# Nanobody variants against Pelosinus immunity protein 74

Target, immunity protein 74 from Pelosinus (possibly a single domain of it): MEVIATTSNLRVEIAGRAANIQGEMLIDGFLAYTDTMKYWEPPYESIQIEERIKAELIRCLIKETKNSNFKIRFN

Starting binder, a 124-residue nanobody (VHH): EVQLVESGGGLVQPGGSLRLSCAASGFTLGDYLMSWVRQAPGKGLEWIGRINRKGEIAYNPSLESLVTISRDNSKNTLYLQMNSLRAEDTATYYCARLYVSIRSGIVSFVPEVWGQGTTVTVSS

Co-folded model of the target and the binder:
């Protein structure tokens, strides 16, 4: 799982697909908006992110960053 | 064209003060995570601090008492105020626009746009 955070977006790449999650970059983290996790990026843009996969992504993003100087949270 | 240009470097005596500027063009500086970093001769990069869109600042704890980062959005310019300068503060100073990379649980603050730097020499 690879993640790139910019000012208003997390781009999460997993298993050959990527999702763009909107949010807000903070000084020591990112506040992601859960309701923006709907569809994969092209070429898979017609496929909704399954609720099981969405829940797993949220859990992993929180876990991987909770002990770092850049914490991801969800709202 | 996206560009950062640092200025205000020069020769200064120990104990002196200096204010560096970083002028941005091609983007709105206040919308991005921005940073000051420095590189002393023969050494690696040392981060100084970063400022986010909301104006919140995180400093390198070892430098926090010596430096102040500020921003003037009307001039699209980032500043670094340095006080009580010592010979060990001799370095090339860069401003950078950052993004954040997270890979295998490792967080990295990555410069995506650099300036050419401005050189500060602290010498008696």
């Amino acid at each position: 799982m690879e993640v790139i955070a910019t000012t208003s977006n997390l781009r999460v790449e997993i298993a050959g697909r990527a999702a763009n999650i909107q949010g807000e970059m903070l000084i020591d983290g990112f506040l992601a908006y859960t309701d923006t996790m709907k569809y994969w990026e092209p070429p898979y843009e017609s496929i909704q992110i399954e609720e099981r996969i969405k829940a797993e992504l949220i859990r992993c993003l929180i876990k991987e960053t909770k002990n770092s100087n850049f914490k991801i949270r969800f709202n | 064209e996206v560009q950062l240009v640092e200025s205000g470097g020069g020769l200064v005596q120990p104990g002196g003060s200096l204010r560096l500027s970083c002028a941005a063009s091609g983007f709105t500086l206040g919308d991005y995570l921005m940073s000051w970093v420095r590189q002393a001769p023969g050494k690696g990069l040392e981060w100084i601090g970063r400022i986010n869109r909301k104006g919140e600042i995180a400093y390198n704890p070892s430098l926090e008492s010596l430096v102040t980062i500020s921003r003037d959005n009307s001039k699209n310019t980032l500043y670094l105020q340095m006080n009580s300068l010592r010979a060990e503060d001799t370095a090339t100073y860069y401003c950078a626009r950052l993004y954040v990379s997270i890979r295998s649980g490792i967080v990295s603050f990555v410069p995506e746009v650099w300036g050419q730097g401005t050189t500060v020499t602290v010498s008696s």

Numbering is sequential along each chain and follows no antibody scheme. The structures and binding effects here are all model predictions, so experiments could show something different.

The site has two neighboring parts. In one, the binder's CDR3 loop lies along a target strand, with backbone hydrogen bonds from V100 to target A5 and from I102 to target V3, while several CDR3 side chains gather around target F70. In the other, CDR2 surrounds target I27 and reaches target E24 and T7, and CDR1 meets target T7 and M25.

Each variant is built on the best design so far, called the parent sequence, and compared with it.

## V100F and V107L

The sequence containing V100F and V107L is predicted to bind more loosely than the parent, which stays in place. Both CDR3 valines rest against target F70, and V100 also pairs with the backbone of target A5. Larger side chains may crowd this patch, but the variant has no reliable pose, and neither swap can be singled out.

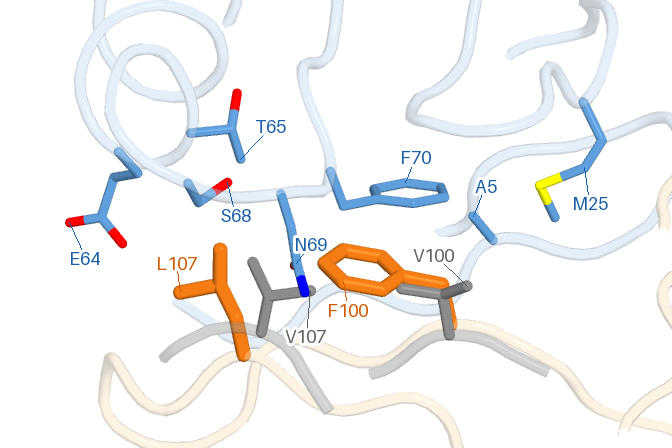
V100F and V107L near target A5, M25 and F70, with old side chains in gray, new ones in orange and target residues in blue. Throughout, dashed lines are the polar contacts of just the one model drawn; some don't hold up in repeat predictions, and the text doesn't count them.

## R50P and A58G

According to the prediction, the R50P and A58G variant binds worse than the parent. Both original CDR2 residues touch target I27, and R50 hydrogen-bonds to its backbone. Proline cannot donate that bond and glycine has no side chain to pack. Either could also disturb the loop, though the pose is too uncertain to tell. Both swaps are dropped.

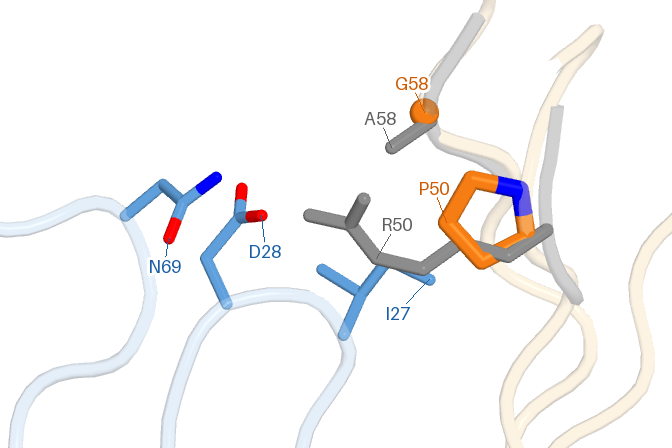
R50P and A58G laid onto the parent's pose, near target I27, D28 and N69.

## N52T

For predicted binding, N52T is strongly beneficial, and this variant becomes the parent sequence. CDR2 position 52 lies against target I27 both before and after. The new contacts appear elsewhere: binder R53 forms a salt bridge with target E24, binder K54 packs against that same glutamate, and binder V100 reaches target M25. The compact, branched threonine may seat the loop better around target I27, letting other residues settle closer.

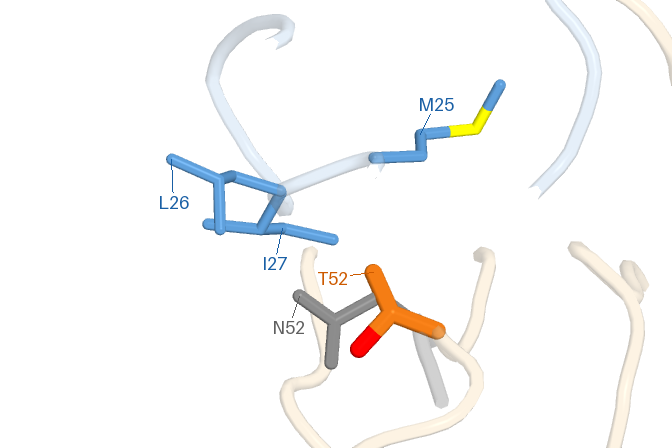
N52T beside target M25, L26 and I27.

## L33Y and R103Y

Set against the parent, the L33Y and R103Y variant is modelled to bind far more weakly, and it is discarded. In CDR1, L33 sits on target M25, whereas Y33 finds no stable partner. In CDR3, R103 gives up its packing and salt bridge with target E2, and Y103 lies against target N67 and S68. The binder adopts a different pose, so these changes may reflect a wider rearrangement caused by either swap.

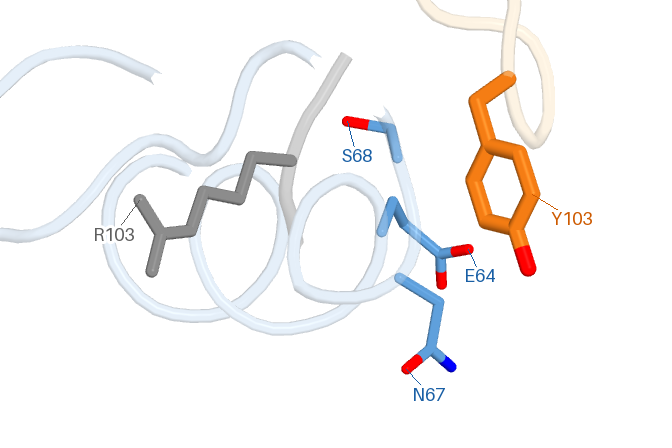
R103Y near target E64, N67 and S68, with the parent laid onto the variant's pose.

## A58V

The model says A58V greatly weakens the interface, so alanine stays. Both residues contact target I27 from CDR2, and the contacts do not explain so large a loss. One possibility is that the space fits a single methyl group, and valine pushes the loop out of position.

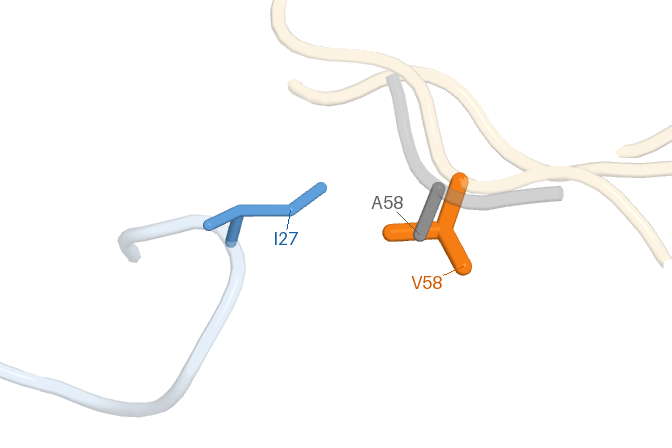
A58V beside target I27.

## D31G and I102V

With D31G and I102V, the computed interface is likely worse than the parent's, and neither swap is kept. CDR1 position 31 retains its backbone hydrogen bond to target T7. In CDR3, V102 keeps the backbone bond to target V3 and the packing with target V3 and T65, but no longer reaches target F70 or I72. The shorter reach is a plausible cause, although added flexibility from glycine could contribute.

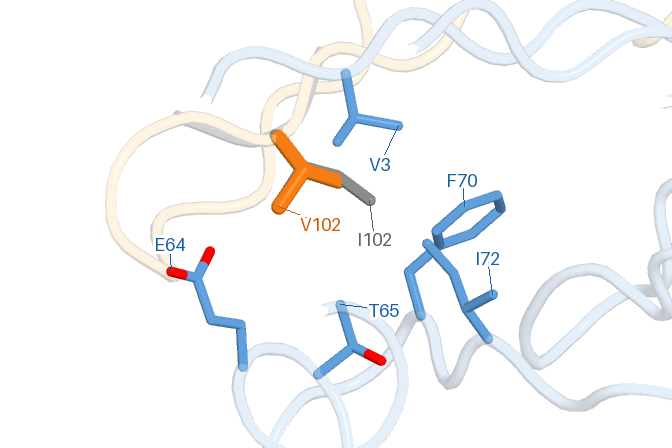
I102V among target V3, T65, F70 and I72.

## V100S

The sequence containing V100S is expected to bind far more loosely and is set aside. In this parent, V100 combines a backbone bond to target A5 with side-chain contacts to target M25 and F70. Serine could in principle make the same backbone bond, yet the model cannot place the variant reliably. This suggests that the strand pairing needs support from a nonpolar side chain.

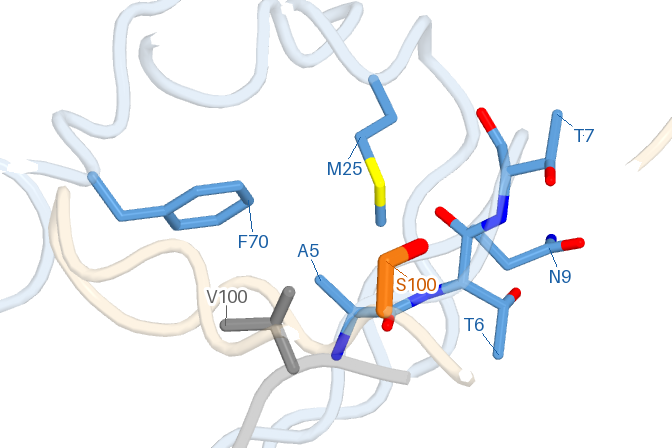
V100S laid onto the parent's pose, near target A5, M25 and F70.

## K54R and Y99M

The prediction has the K54R and Y99M variant binding worse, so the parent is retained. In CDR2, R54 keeps lysine's contact with target E24 and adds a salt bridge. In CDR3, M99 touches target I4 as tyrosine does. The contacts alone do not account for the decline. Flexible methionine may cover target I4 less well than an aromatic ring, but the two effects are not separated.

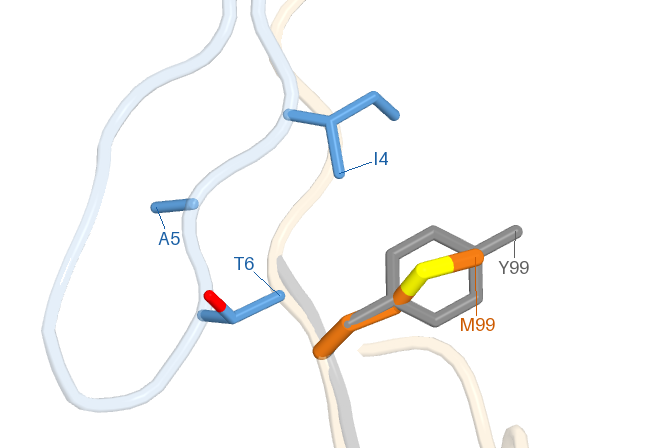
Y99M beside target I4, A5 and T6.

## R50K and S104D

For modelled binding, R50K with S104D is about neutral, and the parent stays. In this parent, R50 of CDR2 only grazes target I27, and lysine makes fuller contact. In CDR3, S104 brushes target M1 and E64, while D104 brushes only target M1. Both positions seem peripheral enough to accept these swaps, though opposing effects could also cancel.

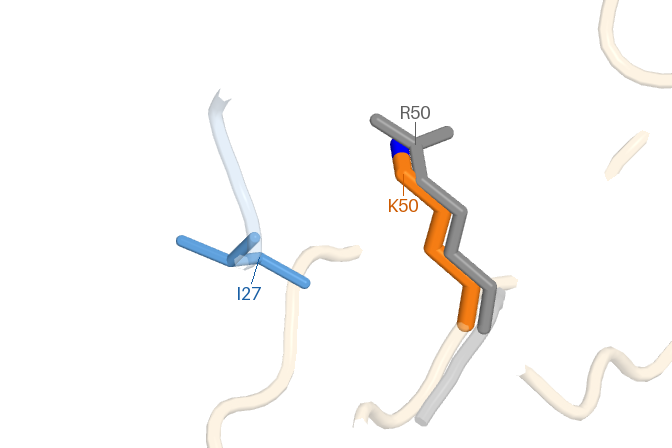
R50K beside target I27.

## R53Q and E56V

Compared with the parent, the R53Q and E56V variant is predicted to bind more tightly, and both CDR2 swaps carry forward. Q53 still rests on target T7, and it trades arginine's salt bridge with target E24 for a hydrogen bond to the backbone of target M25. V56 touches target I27, as glutamate does, while binder V100 loses its contact with target M25.

A short amide bonded to the backbone may locate the loop more precisely than a salt bridge between flexible side chains. This variant alone cannot divide the credit between its swaps.

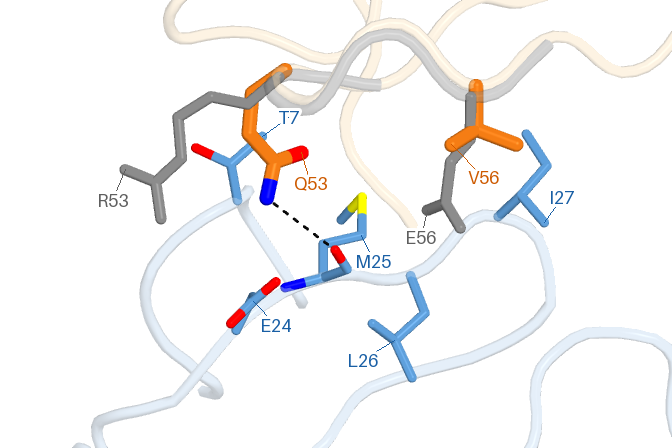
R53Q and E56V near target T7, E24, M25 and I27.

## L33W

In the model, L33W weakens the interface severely, and leucine is retained. L33 gives CDR1 a nonpolar contact with target M25, while the tryptophan variant has no dependable pose. Tryptophan is also hydrophobic, so its size and rigid shape are the likelier problems. That reading agrees with the earlier variant containing L33Y.

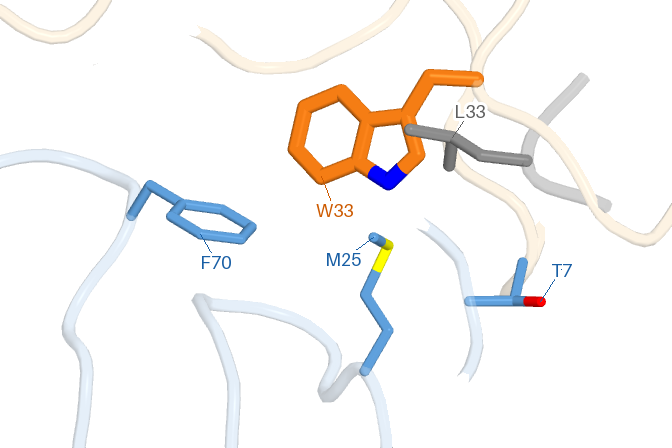
L33W near target T7, M25 and F70.

## L33Q

The predicted interface for L33Q is likely far worse than the parent's, so this swap is dropped too. Glutamine is much closer to leucine in size, but it offers a polar amide to target M25, and again no trustworthy pose emerges. Taken together, the variants at binder position 33 suggest a need for both moderate size and nonpolar character.

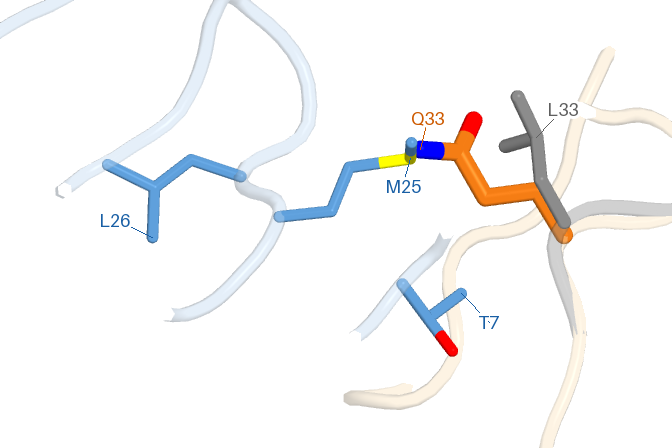
L33Q laid onto the parent's pose, near target T7, M25 and L26.

## G105R

The sequence containing G105R is computed to bind more loosely, and glycine stays. G105 in CDR3 only skims E64 on the target helix. R105 packs against that glutamate and adds a salt bridge and a backbone hydrogen bond to it, but also brings its positive charge close to target K63. That repulsion, or the loss of glycine's backbone freedom, may outweigh the added contacts.

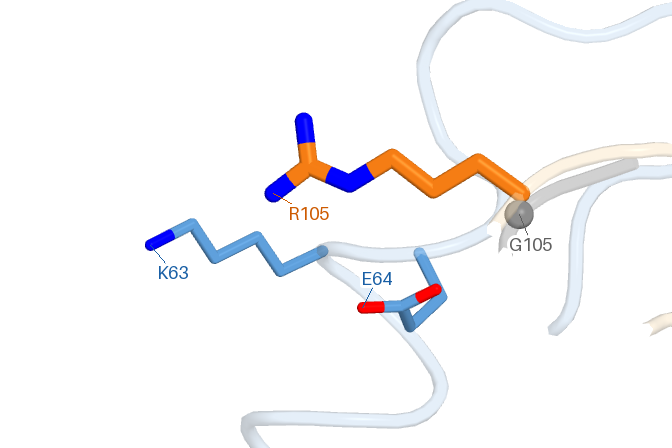
G105R beside target K63 and E64.

## K54L and F109Y

According to the model, the K54L and F109Y variant binds far worse than the parent and is not kept. In this parent, binder K54 forms a salt bridge with target E24, which leucine can touch but cannot pair with by charge. In CDR3, F109 sits against target F70, whereas Y109 makes only glancing contact with target N69 and F70. Binder A58 also loses target I27. Both parts of the site are affected, and either swap could be responsible.

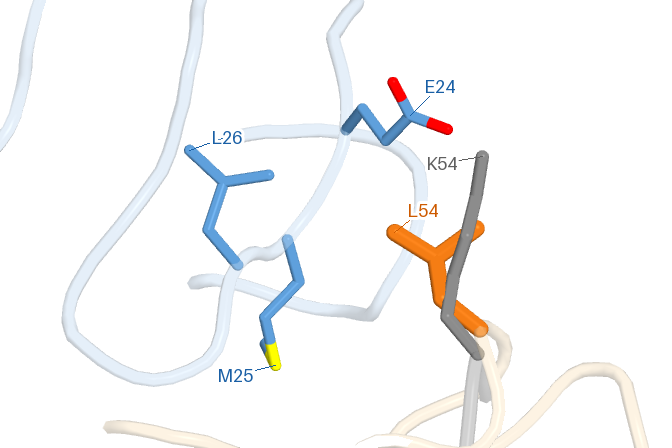
K54L beside target E24, M25 and L26.

## V56E

For predicted binding, V56E is beneficial, and this variant becomes the parent sequence. Restoring the starting glutamate keeps the packing against target I27 and adds a hydrogen bond to its backbone. Glutamate can plausibly do both jobs because it has a nonpolar stem and a polar tip.

The new parent differs from the N52T variant only by R53Q. The earlier gain from the pair therefore points to R53Q, with E56V apparently a cost.

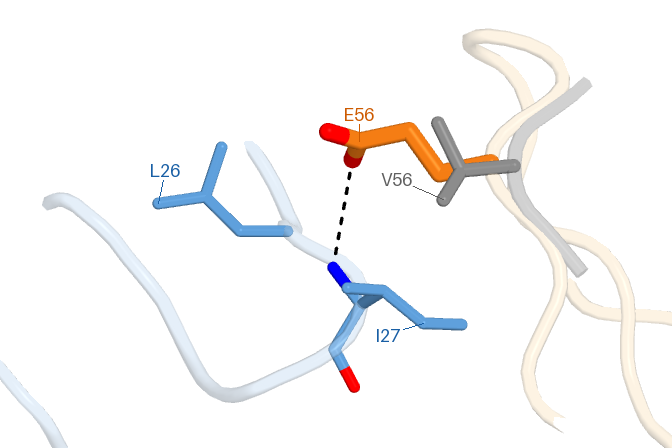
V56E beside target L26 and I27.

## E56R and V100I

Relative to the parent, the E56R and V100I variant is expected to bind much more weakly, and both swaps are dropped. R56 stays against target I27 but loses the hydrogen bond to its backbone. I100 keeps the bond to target A5 and the contact with target F70, and adds packing against target A5. The lost bond, the charge reversal or crowding by isoleucine could each contribute.

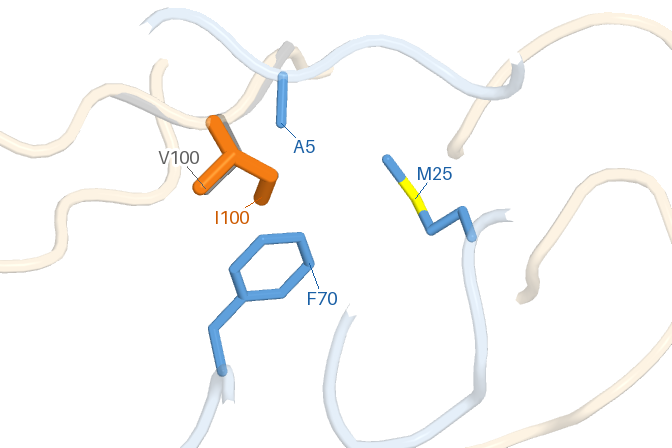
V100I among target A5, M25 and F70.

## Y32V

The model says Y32V leaves the interface essentially intact, and the parent keeps tyrosine. Either side chain at this CDR1 position makes only faint contact with target T7. The ring appears to contribute little, in contrast to the leucine next to it at binder position 33.

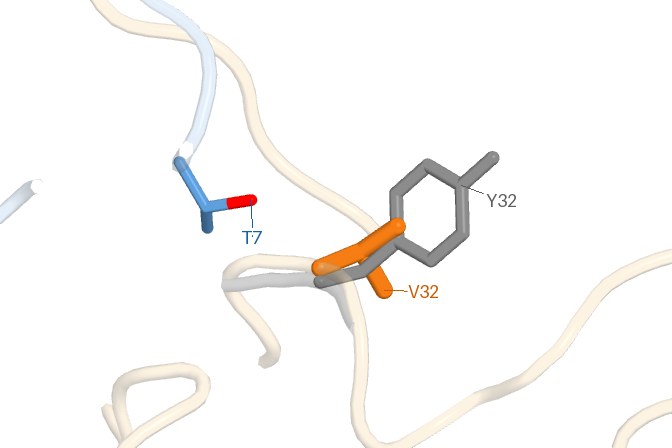
Y32V near target T7.

## R103S

With R103S, the computed interface is likely about equal to that of the parent, which is retained. Arginine packs against target E2 and forms a salt bridge with it, while serine makes a hydrogen bond to the same residue. A small polar partner seems sufficient at this CDR3 position, perhaps because water competes with the charge pair and limits its value.

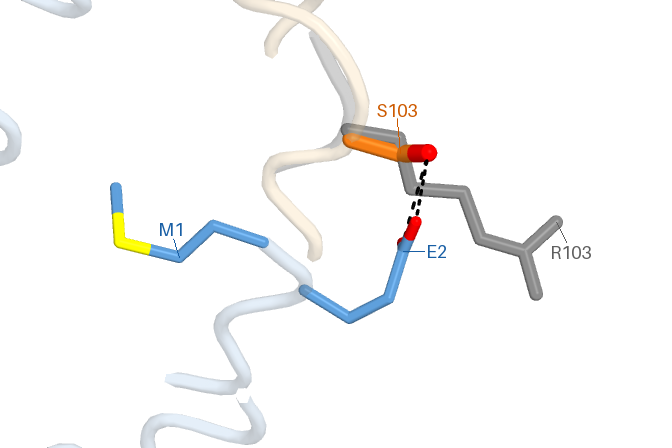
R103S beside target M1 and E2.

## Y99N and I102F

The sequence containing Y99N and I102F is predicted to bind far more loosely and is set aside. In the parent's CDR3, Y99 covers target I4, and I102 fits among target V3, T65, F70 and I72. Asparagine offers less nonpolar surface, and phenylalanine may be too broad for the isoleucine's space. The variant cannot be placed with confidence, so both explanations remain inferences.

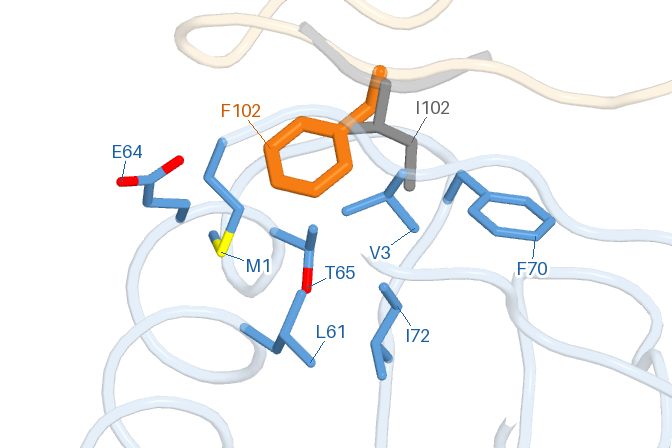
I102F near target V3, T65, F70 and I72.

## The resulting design

The best design overall is the starting nanobody with N52T and R53Q. It is predicted to bind far better than the start, and its interface is modelled with confidence.

Final sequence: EVQLVESGGGLVQPGGSLRLSCAASGFTLGDYLMSWVRQAPGKGLEWIGRITQKGEIAYNPSLESLVTISRDNSKNTLYLQMNSLRAEDTATYYCARLYVSIRSGIVSFVPEVWGQGTTVTVSS

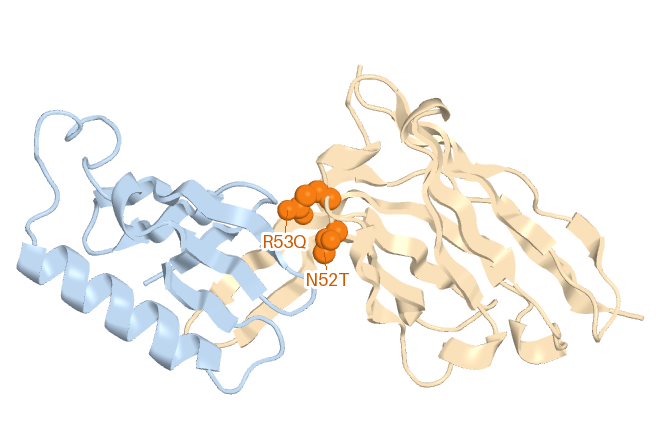
The whole final complex, with the target in pale blue, the binder in pale orange and the side chains changed by N52T and R53Q as orange spheres.

## What this target wants from a binder

The predictions favor a CDR3 that pairs its backbone with target V3 and A5 and supports that pairing with closely fitted nonpolar side chains. Valine suits binder position 100, and isoleucine at 102 reaches target F70 and I72 where valine falls short. Binder Y99 covers target I4, while V107 and F109 complete the cluster around target F70. Of these positions, only 100 is tested alone.

On the other part of the site, the predictions favor a medium aliphatic residue, leucine, at binder position 33 against target M25. Around target I27, they favor compact threonine at binder position 52, small alanine at 58 and a glutamate at 56 that both packs and hydrogen-bonds. Glutamine at binder position 53 bonds to the backbone of target T7 and M25, and lysine at 54 supplies the charge partner for target E24.

Binder positions 32 and 103 appear to allow some variation, as may 50 and 104. The predictions argue against polar side chains at binder positions 33 and 100, extra bulk at 33 and 58 (and probably at 100 and 102), and arginine at 105 near target K63. Several variants gain contacts and still rank lower, so the fit of each side chain is a better guide here than contacts gained.